# Reading a nanobody interface on GspH, one replacement at a time

The target is the type II secretion system protein GspH from an unclassified member of the Nitrosomonadales, possibly just one domain of it. The binder is a nanobody, a single antibody domain that mostly uses three loops, CDR1 to CDR3, to grip its target. Nothing here was measured at the bench: both the structures and the effects come from a structure prediction model.

Target sequence: MVIAGIMLGMVSFNAMPDDRQALQHDAQRIALLLQLARDEAIVRNRPIAFEAEADRYRFLLHDENTWQILKQDDLLREREFKRFPVTFSITPPLIGQTTPLRIIFGREPVDKPFVLTLAVGDAQAAIRADGIGHFTVE

Starting nanobody: EVQLVESGGGLVQPGGSLRLSCAASDYTVILDLMGWYRQAPGKGREFVAAIDYNGKPYYADSVKGRFTISRDNSKNTVYLQMNSLRAEDTAVYYCAAAILGAARFDYWGQGTQVTVSS

Residues are numbered sequentially along each chain, not by an antibody scheme.

In the starting pose, the nanobody sits over a strand-and-loop surface of GspH. From CDR1, Asp32 hydrogen-bonds to target Thr99 and Leu33 packs against target Ala54 and Pro85. From CDR2, Lys56 forms salt bridges with target Glu53 and Asp55, while Tyr58 covers Ala54, Asp55 and Phe84. CDR3 lays Phe105 on Pro85 and Thr87, and the backbones of Ala103 and Arg104 hydrogen-bond to Thr87. Framework residue Phe47 adds packing on Phe84 and Pro85.

Each variant below is compared with the parent, meaning the best design so far.

## A98G

Can CDR3 do without the small side chain at position 98? In the parent, Ala98 only grazes target Thr87.

Result: the replacement is predicted to be neutral, and the parent stays. Gly98 has no steady target contact. Nearby, Ala103 gains packing on Phe88 while Phe105 loses its packing on Thr87. Removing one methyl group that did little probably costs little.

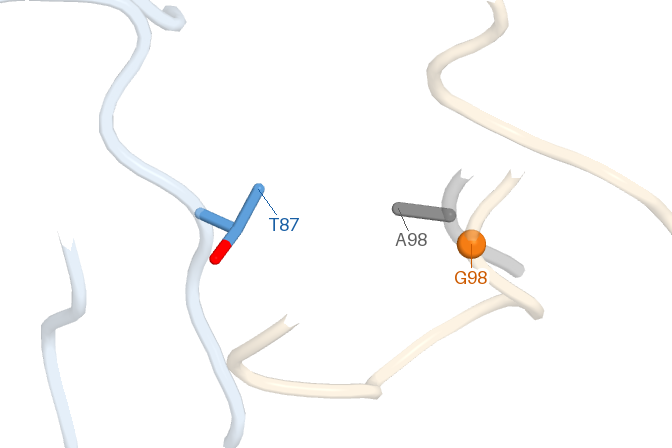
Close-up of A98G beside target Thr87, with the old side chain in gray, the new one in orange and target residues in blue. Dashes in these pictures mark polar contacts in a single prediction; the description keeps to bonds found in a majority of the models.

## Y53F

Does the hydroxyl of Tyr53, in CDR2, matter? The parent's tyrosine makes no steady contact with the target.

Result: predicted affinity is essentially unchanged, so the parent is kept. Phe53 now packs on target Thr98, and Asp32 packs on Thr99. The aromatic ring remains, which may be why losing the hydroxyl has so little effect.

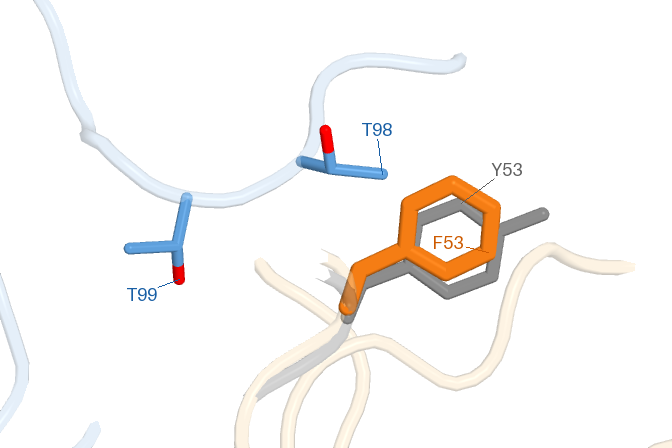
Close-up of Y53F, with target Thr98 and Thr99 drawn.

## L33F

Leu33 in CDR1 packs on target Ala54 and Pro85. Would a larger, aromatic side chain fill that space?

Result: the variant underperforms the parent in silico by a wide margin and is dropped. The model no longer places the binder with confidence, so no new contacts can be read. Phenylalanine may simply be too bulky here.

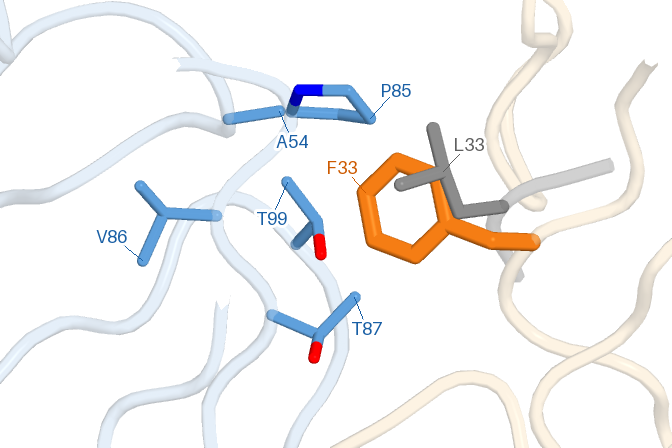
Close-up of L33F, with target Ala54, Pro85, Val86, Thr87 and Thr99 drawn.

## L33A and F105Y

What if Leu33 shrinks to alanine while Phe105, in CDR3, gains a hydroxyl? In the parent, Leu33 packs on target Ala54 and Pro85, and Phe105 on Pro85 and Thr87.

Result: the pair is predicted to be strongly deleterious, and the parent stands. The binding pose is again uncertain. Lost nonpolar packing from the smaller Ala33 could contribute, but the two replacements cannot be separated here.

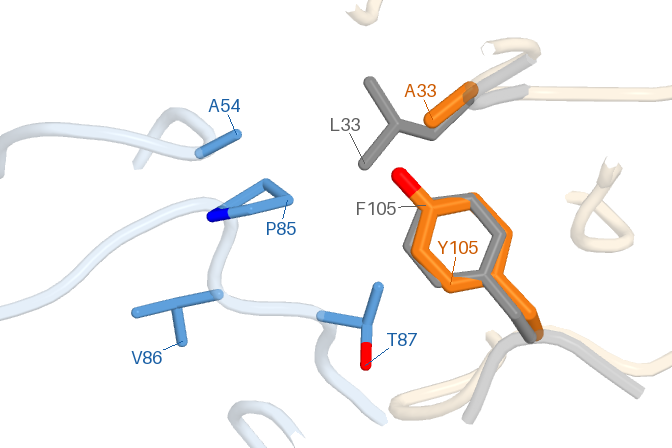
Close-up of L33A and F105Y laid onto the earlier design's pose, with target Ala54, Pro85, Val86 and Thr87 drawn.

## Y59R

Tyr59 sits at the end of CDR2 and hardly reaches target Phe84. Does a positive charge change anything there?

Result: the model sees no real difference, and the parent is retained. Arg59 touches Phe84 as marginally as tyrosine did, while Asp32 picks up packing on Thr99. The position seems too peripheral for its chemistry to count for much.

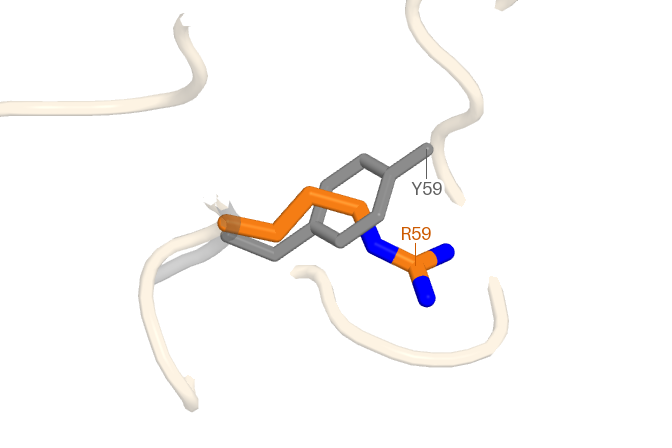
Close-up of Y59R, where no target residue is close enough to be drawn.

## L33I and Y58H

Can isoleucine stand in for Leu33 while histidine replaces Tyr58? Leu33 packs on target Ala54 and Pro85. Tyr58, in CDR2, packs on Ala54, Asp55 and Phe84, and its side chain hydrogen-bonds to the backbone of Ala54.

Result: predicted affinity is far lower, and the parent is unchanged. With no reliable pose, the new contacts are unknown. Histidine is smaller and more polar than tyrosine, which may weaken the packing, but isoleucine's altered shape could be equally to blame.

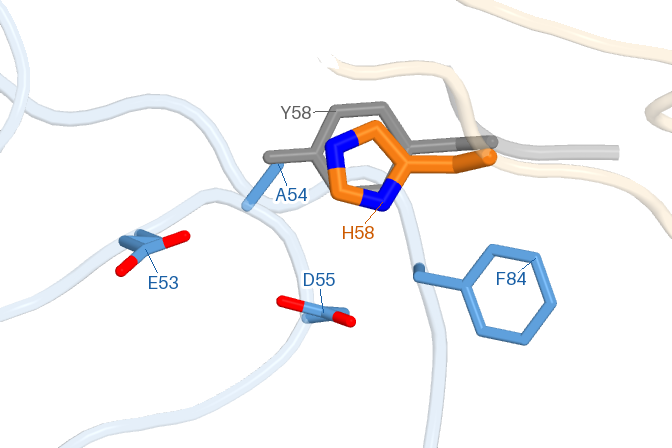
Close-up of Y58H, with target Glu53, Ala54, Asp55 and Phe84 drawn.

## L100Q

Leu100 in CDR3 packs on target Gln97, a polar partner. Does a polar side chain suit this spot?

Result: the variant outperforms the parent in silico and becomes the new parent. The Gln100 side chain hydrogen-bonds to the backbones of Gly96 and Gln97 and packs on Gly96, Gln97 and Thr98. Asp32 also packs on Thr99 and Ala103 on Phe88, though Phe105 loses Thr87. The likely reason is that glutamine can hydrogen-bond to exposed loop backbone, and leucine cannot.

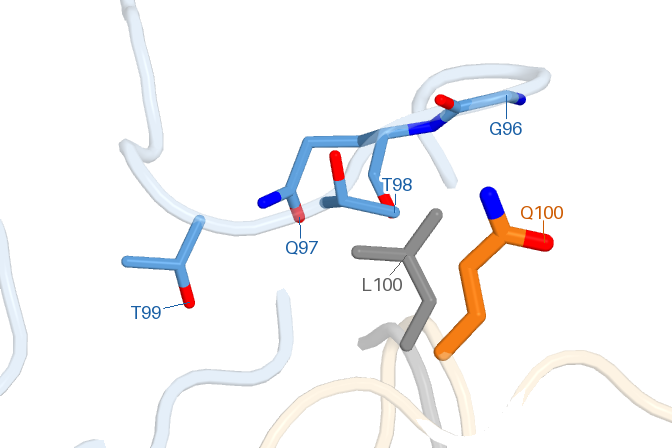
Close-up of L100Q, with target Gly96, Gln97, Thr98 and Thr99 drawn.

## A98V

Position 98 returns, now on the Gln100 parent. Does a slightly larger nonpolar side chain help where Ala98 only brushes target Thr87?

Result: predicted affinity is higher, and A98V is carried forward. Val98 itself still makes only marginal contact with Thr87. Around it, Phe105 regains packing on Thr87, and the Arg104 side chain hydrogen-bonds to Gln124 and the backbone of Gly121. In exchange, the Arg104 backbone loses its bond to Thr87, and Asn54 its bond to the backbone of Thr99. The benefit may be indirect, through CDR3's shape.

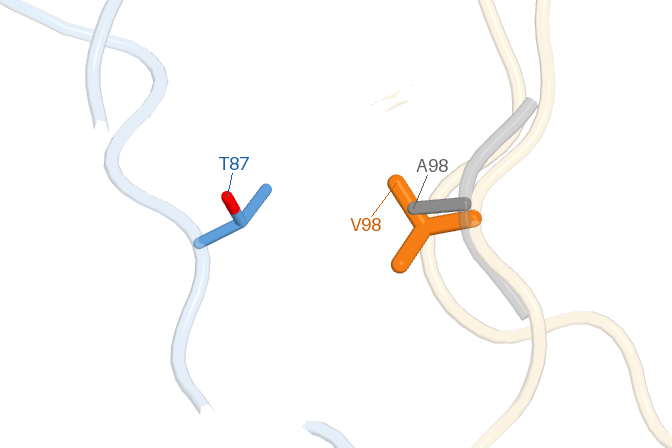
Close-up of A98V, with target Thr87 drawn.

## F105Y

Phe105 packs on target Pro85 and Thr87. How does the added hydroxyl fare when it is the only replacement?

Result: the variant is predicted to be deleterious, and the parent stays. Tyr105 keeps only a slight touch on Pro85. Leu33 shifts its packing from Ala54 to Pro85, and Arg104 loses its bond to the Gly121 backbone. A polar hydroxyl probably sits poorly in this largely nonpolar contact.

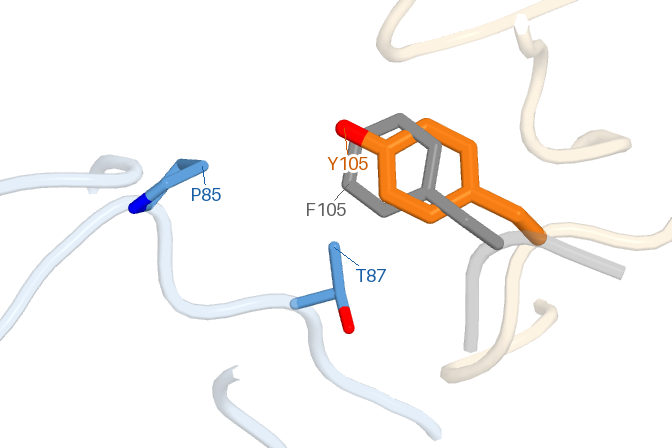
Close-up of F105Y, with target Pro85 and Thr87 drawn.

## A102L

Ala102, in CDR3, lightly touches target Phe88 and Ser89. Would a larger nonpolar side chain gain more?

Result: predicted affinity is lower, so the parent holds. Leu102 touches the same two residues just as lightly. Leu33 gains packing on Pro85 and Val98 on Thr87, but the Arg104 side chain loses its bonds to the backbones of Gly121 and Asp122. The extra bulk may disturb the loop without finding a surface to cover.

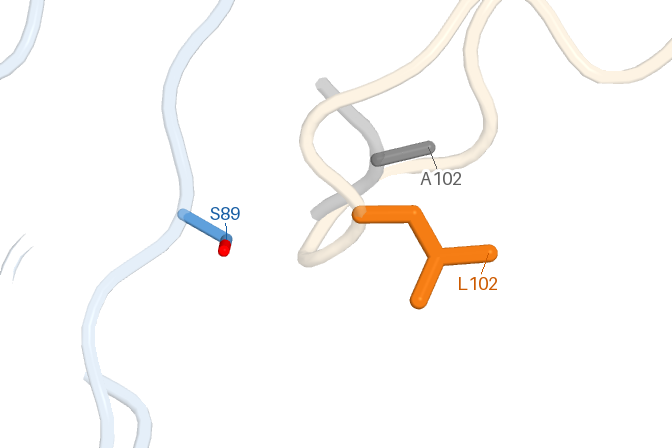
Close-up of A102L, with target Ser89 drawn.

## A102G

And if Ala102 becomes smaller instead, giving up its light touch on Phe88 and Ser89?

Result: the replacement is predicted to be neutral, leaving the parent in place. Gly102 keeps the same faint contacts, although Ala103 loses its packing on Phe88. The methyl group appears to contribute little.

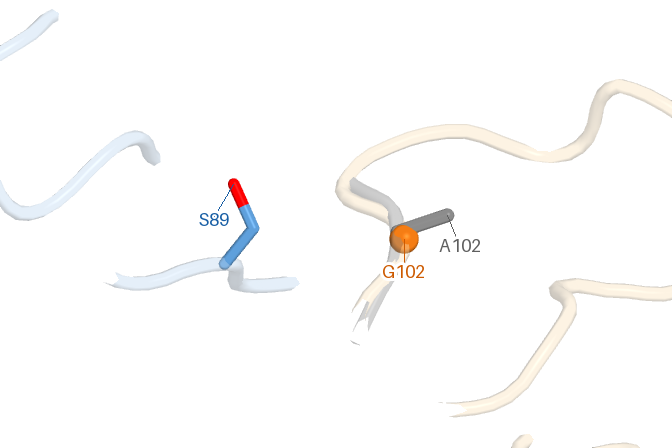
Close-up of A102G, with target Ser89 drawn.

## D32Y

Asp32 in CDR1 packs on target Thr98 and Thr99, and hydrogen-bonds to both the side chain and the backbone of Thr99. Can a large aromatic do the same job?

Result: the variant falls far below the parent in silico and is set aside. Tyr32 still packs on Thr99 but makes none of aspartate's hydrogen bonds. Asn54 now bonds to Thr99 instead, while Leu33 loses Ala54 and Gln100 loses its bond to the Gly96 backbone. A compact, charged acceptor seems to suit this threonine better than a bulky ring.

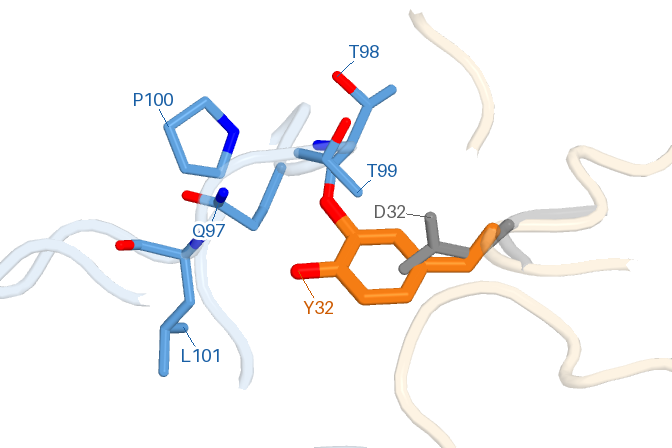
Close-up of D32Y, with target Gln97, Thr98, Thr99, Pro100 and Leu101 drawn.

## D52S and R104G

What happens when two polar, charged residues are trimmed together? Asp52, in CDR2, packs on target Thr99. The Arg104 side chain, in CDR3, packs on Gln124 and hydrogen-bonds to it and to the backbones of Gly121 and Asp122.

Result: the pair is predicted to be beneficial and becomes the new parent. Ser52 merely grazes Thr99, and Gly104 bonds to Thr87 through its backbone. Tyr58 gains a hydrogen bond to Glu53, and the Gly101 backbone one to Ser89. Several contacts disappear, including the Lys56 salt bridge with Asp55. The contact changes do not clearly explain the gain, nor show which replacement brings it.

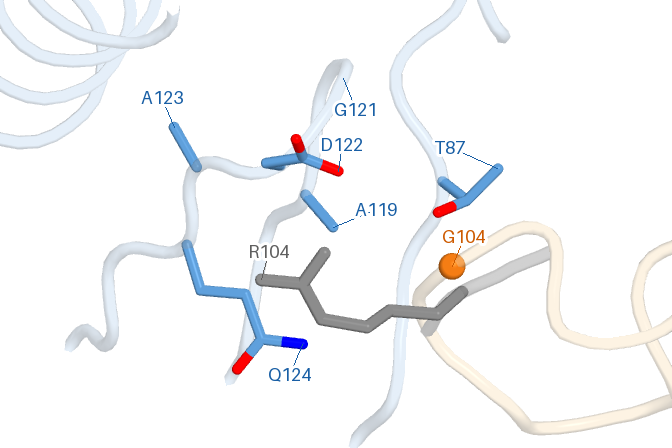
Close-up of R104G, with target Thr87, Ala119, Gly121, Asp122, Ala123 and Gln124 drawn.

## Y53V and Y58K

Can CDR2 give up two aromatic rings? Tyr53 packs on target Thr98. Tyr58 packs on Ala54 and Asp55 and hydrogen-bonds to Glu53.

Result: predicted affinity drops sharply, and the parent remains. The pose is not dependable, so the new contacts stay unknown. Lysine's positive charge near Glu53 and Asp55 evidently does not rescue the pair; the lost aromatic packing may be part of the reason.

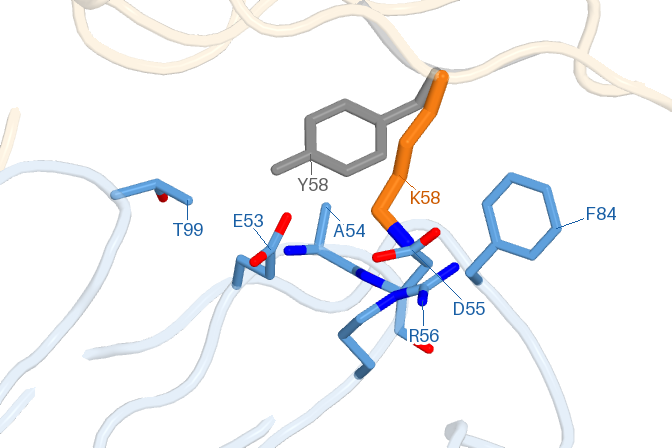
Close-up of Y58K laid onto the earlier design's pose, with target Glu53, Ala54, Asp55, Arg56, Phe84 and Thr99 drawn.

## Y58V and Q100S

Would smaller side chains serve at both positions? Tyr58 hydrogen-bonds to target Glu53 and packs on Ala54 and Asp55. Gln100 packs on Gly96 and Thr98 and bonds to the Gly96 backbone.

Result: the variant underperforms in silico, and the parent is kept. Val58 packs on Asp55 and Phe84, and Ser100 bonds to the Gln97 backbone. Leu33 regains Ala54 and Asn54 bonds to the Thr99 backbone, but Lys56 now lies near the like-charged Arg58. Valine cannot replace tyrosine's hydrogen bond to Glu53, a plausible part of the loss.

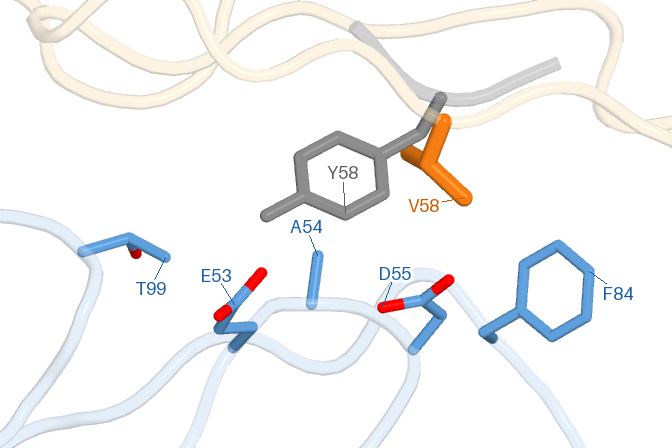
Close-up of Y58V, with target Glu53, Ala54, Asp55, Phe84 and Thr99 drawn.

## V98Y

Val98 only brushes target Thr87. Could a tyrosine reach further?

Result: the replacement is predicted to be strongly deleterious, and the parent stays. Yet Tyr98 makes more contacts of its own, packing on Thr87 and Phe88 and hydrogen-bonding to the Phe88 backbone. Meanwhile Gln100 trades Gly96 for Gln97, and Ala103 loses Phe88. The large ring probably crowds its neighbors.

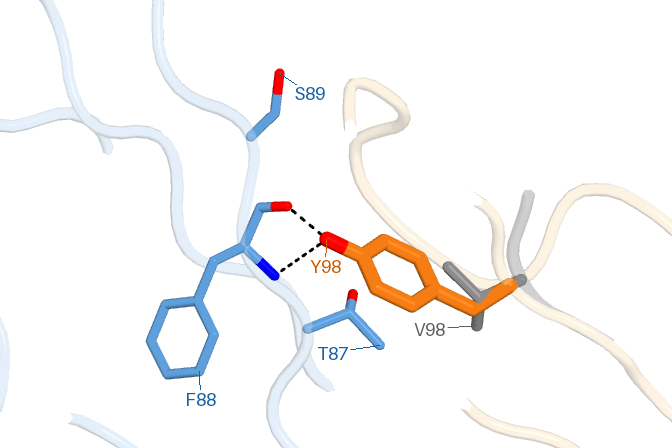
Close-up of V98Y, with target Thr87, Phe88 and Ser89 drawn.

## The final design

The overall best design is the parent that carries L100Q, A98V, D52S and R104G. Its predicted affinity is much higher than that of the starting nanobody.

Final nanobody: EVQLVESGGGLVQPGGSLRLSCAASDYTVILDLMGWYRQAPGKGREFVAAISYNGKPYYADSVKGRFTISRDNSKNTVYLQMNSLRAEDTAVYYCAAVIQGAAGFDYWGQGTQVTVSS

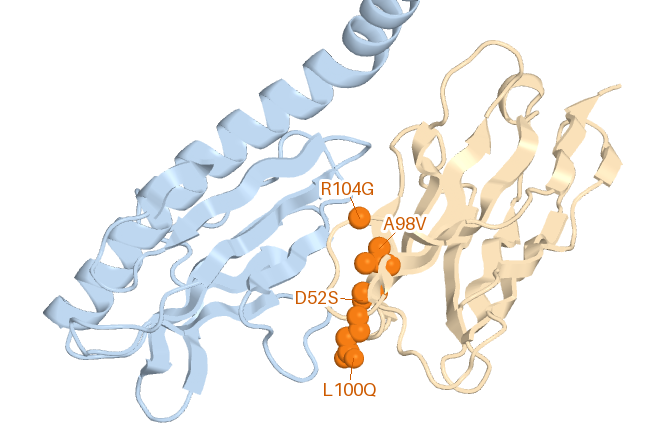
The whole final complex, with the target in pale blue, the binder in pale orange and the side chains that differ from the start as orange spheres.

## What this target wants from a binder

The predictions favor a compact acid at position 32, facing target Thr98 and Thr99; tyrosine there is costly. At position 100 they favor glutamine, which bonds to loop backbone around Gly96. Serine scored lower, but only alongside Y58V.

Phenylalanine suits position 105, against Pro85 and Thr87, better than tyrosine. Leucine is the safest choice at 33: phenylalanine fails alone, while alanine and isoleucine fail only in pairs. Tyrosine looks preferable at 58, near Glu53, Ala54 and Asp55, though every alternative was tested with a second replacement. At 53, phenylalanine does as well as tyrosine; valine was tried only with Y58K.

Lys56, paired with Glu53, and Phe47, against Phe84 and Pro85, were never varied, so their importance is inferred from contacts alone.

Elsewhere in CDR3, small is the better bet. Valine works at 98 where tyrosine does not, and 102 tolerates glycine but not leucine. Glycine at 104 and serine at 52 help as a pair, with the credit unassigned. Above all, avoid adding bulk merely to gain contacts: at 98, more contacts came with a much poorer prediction.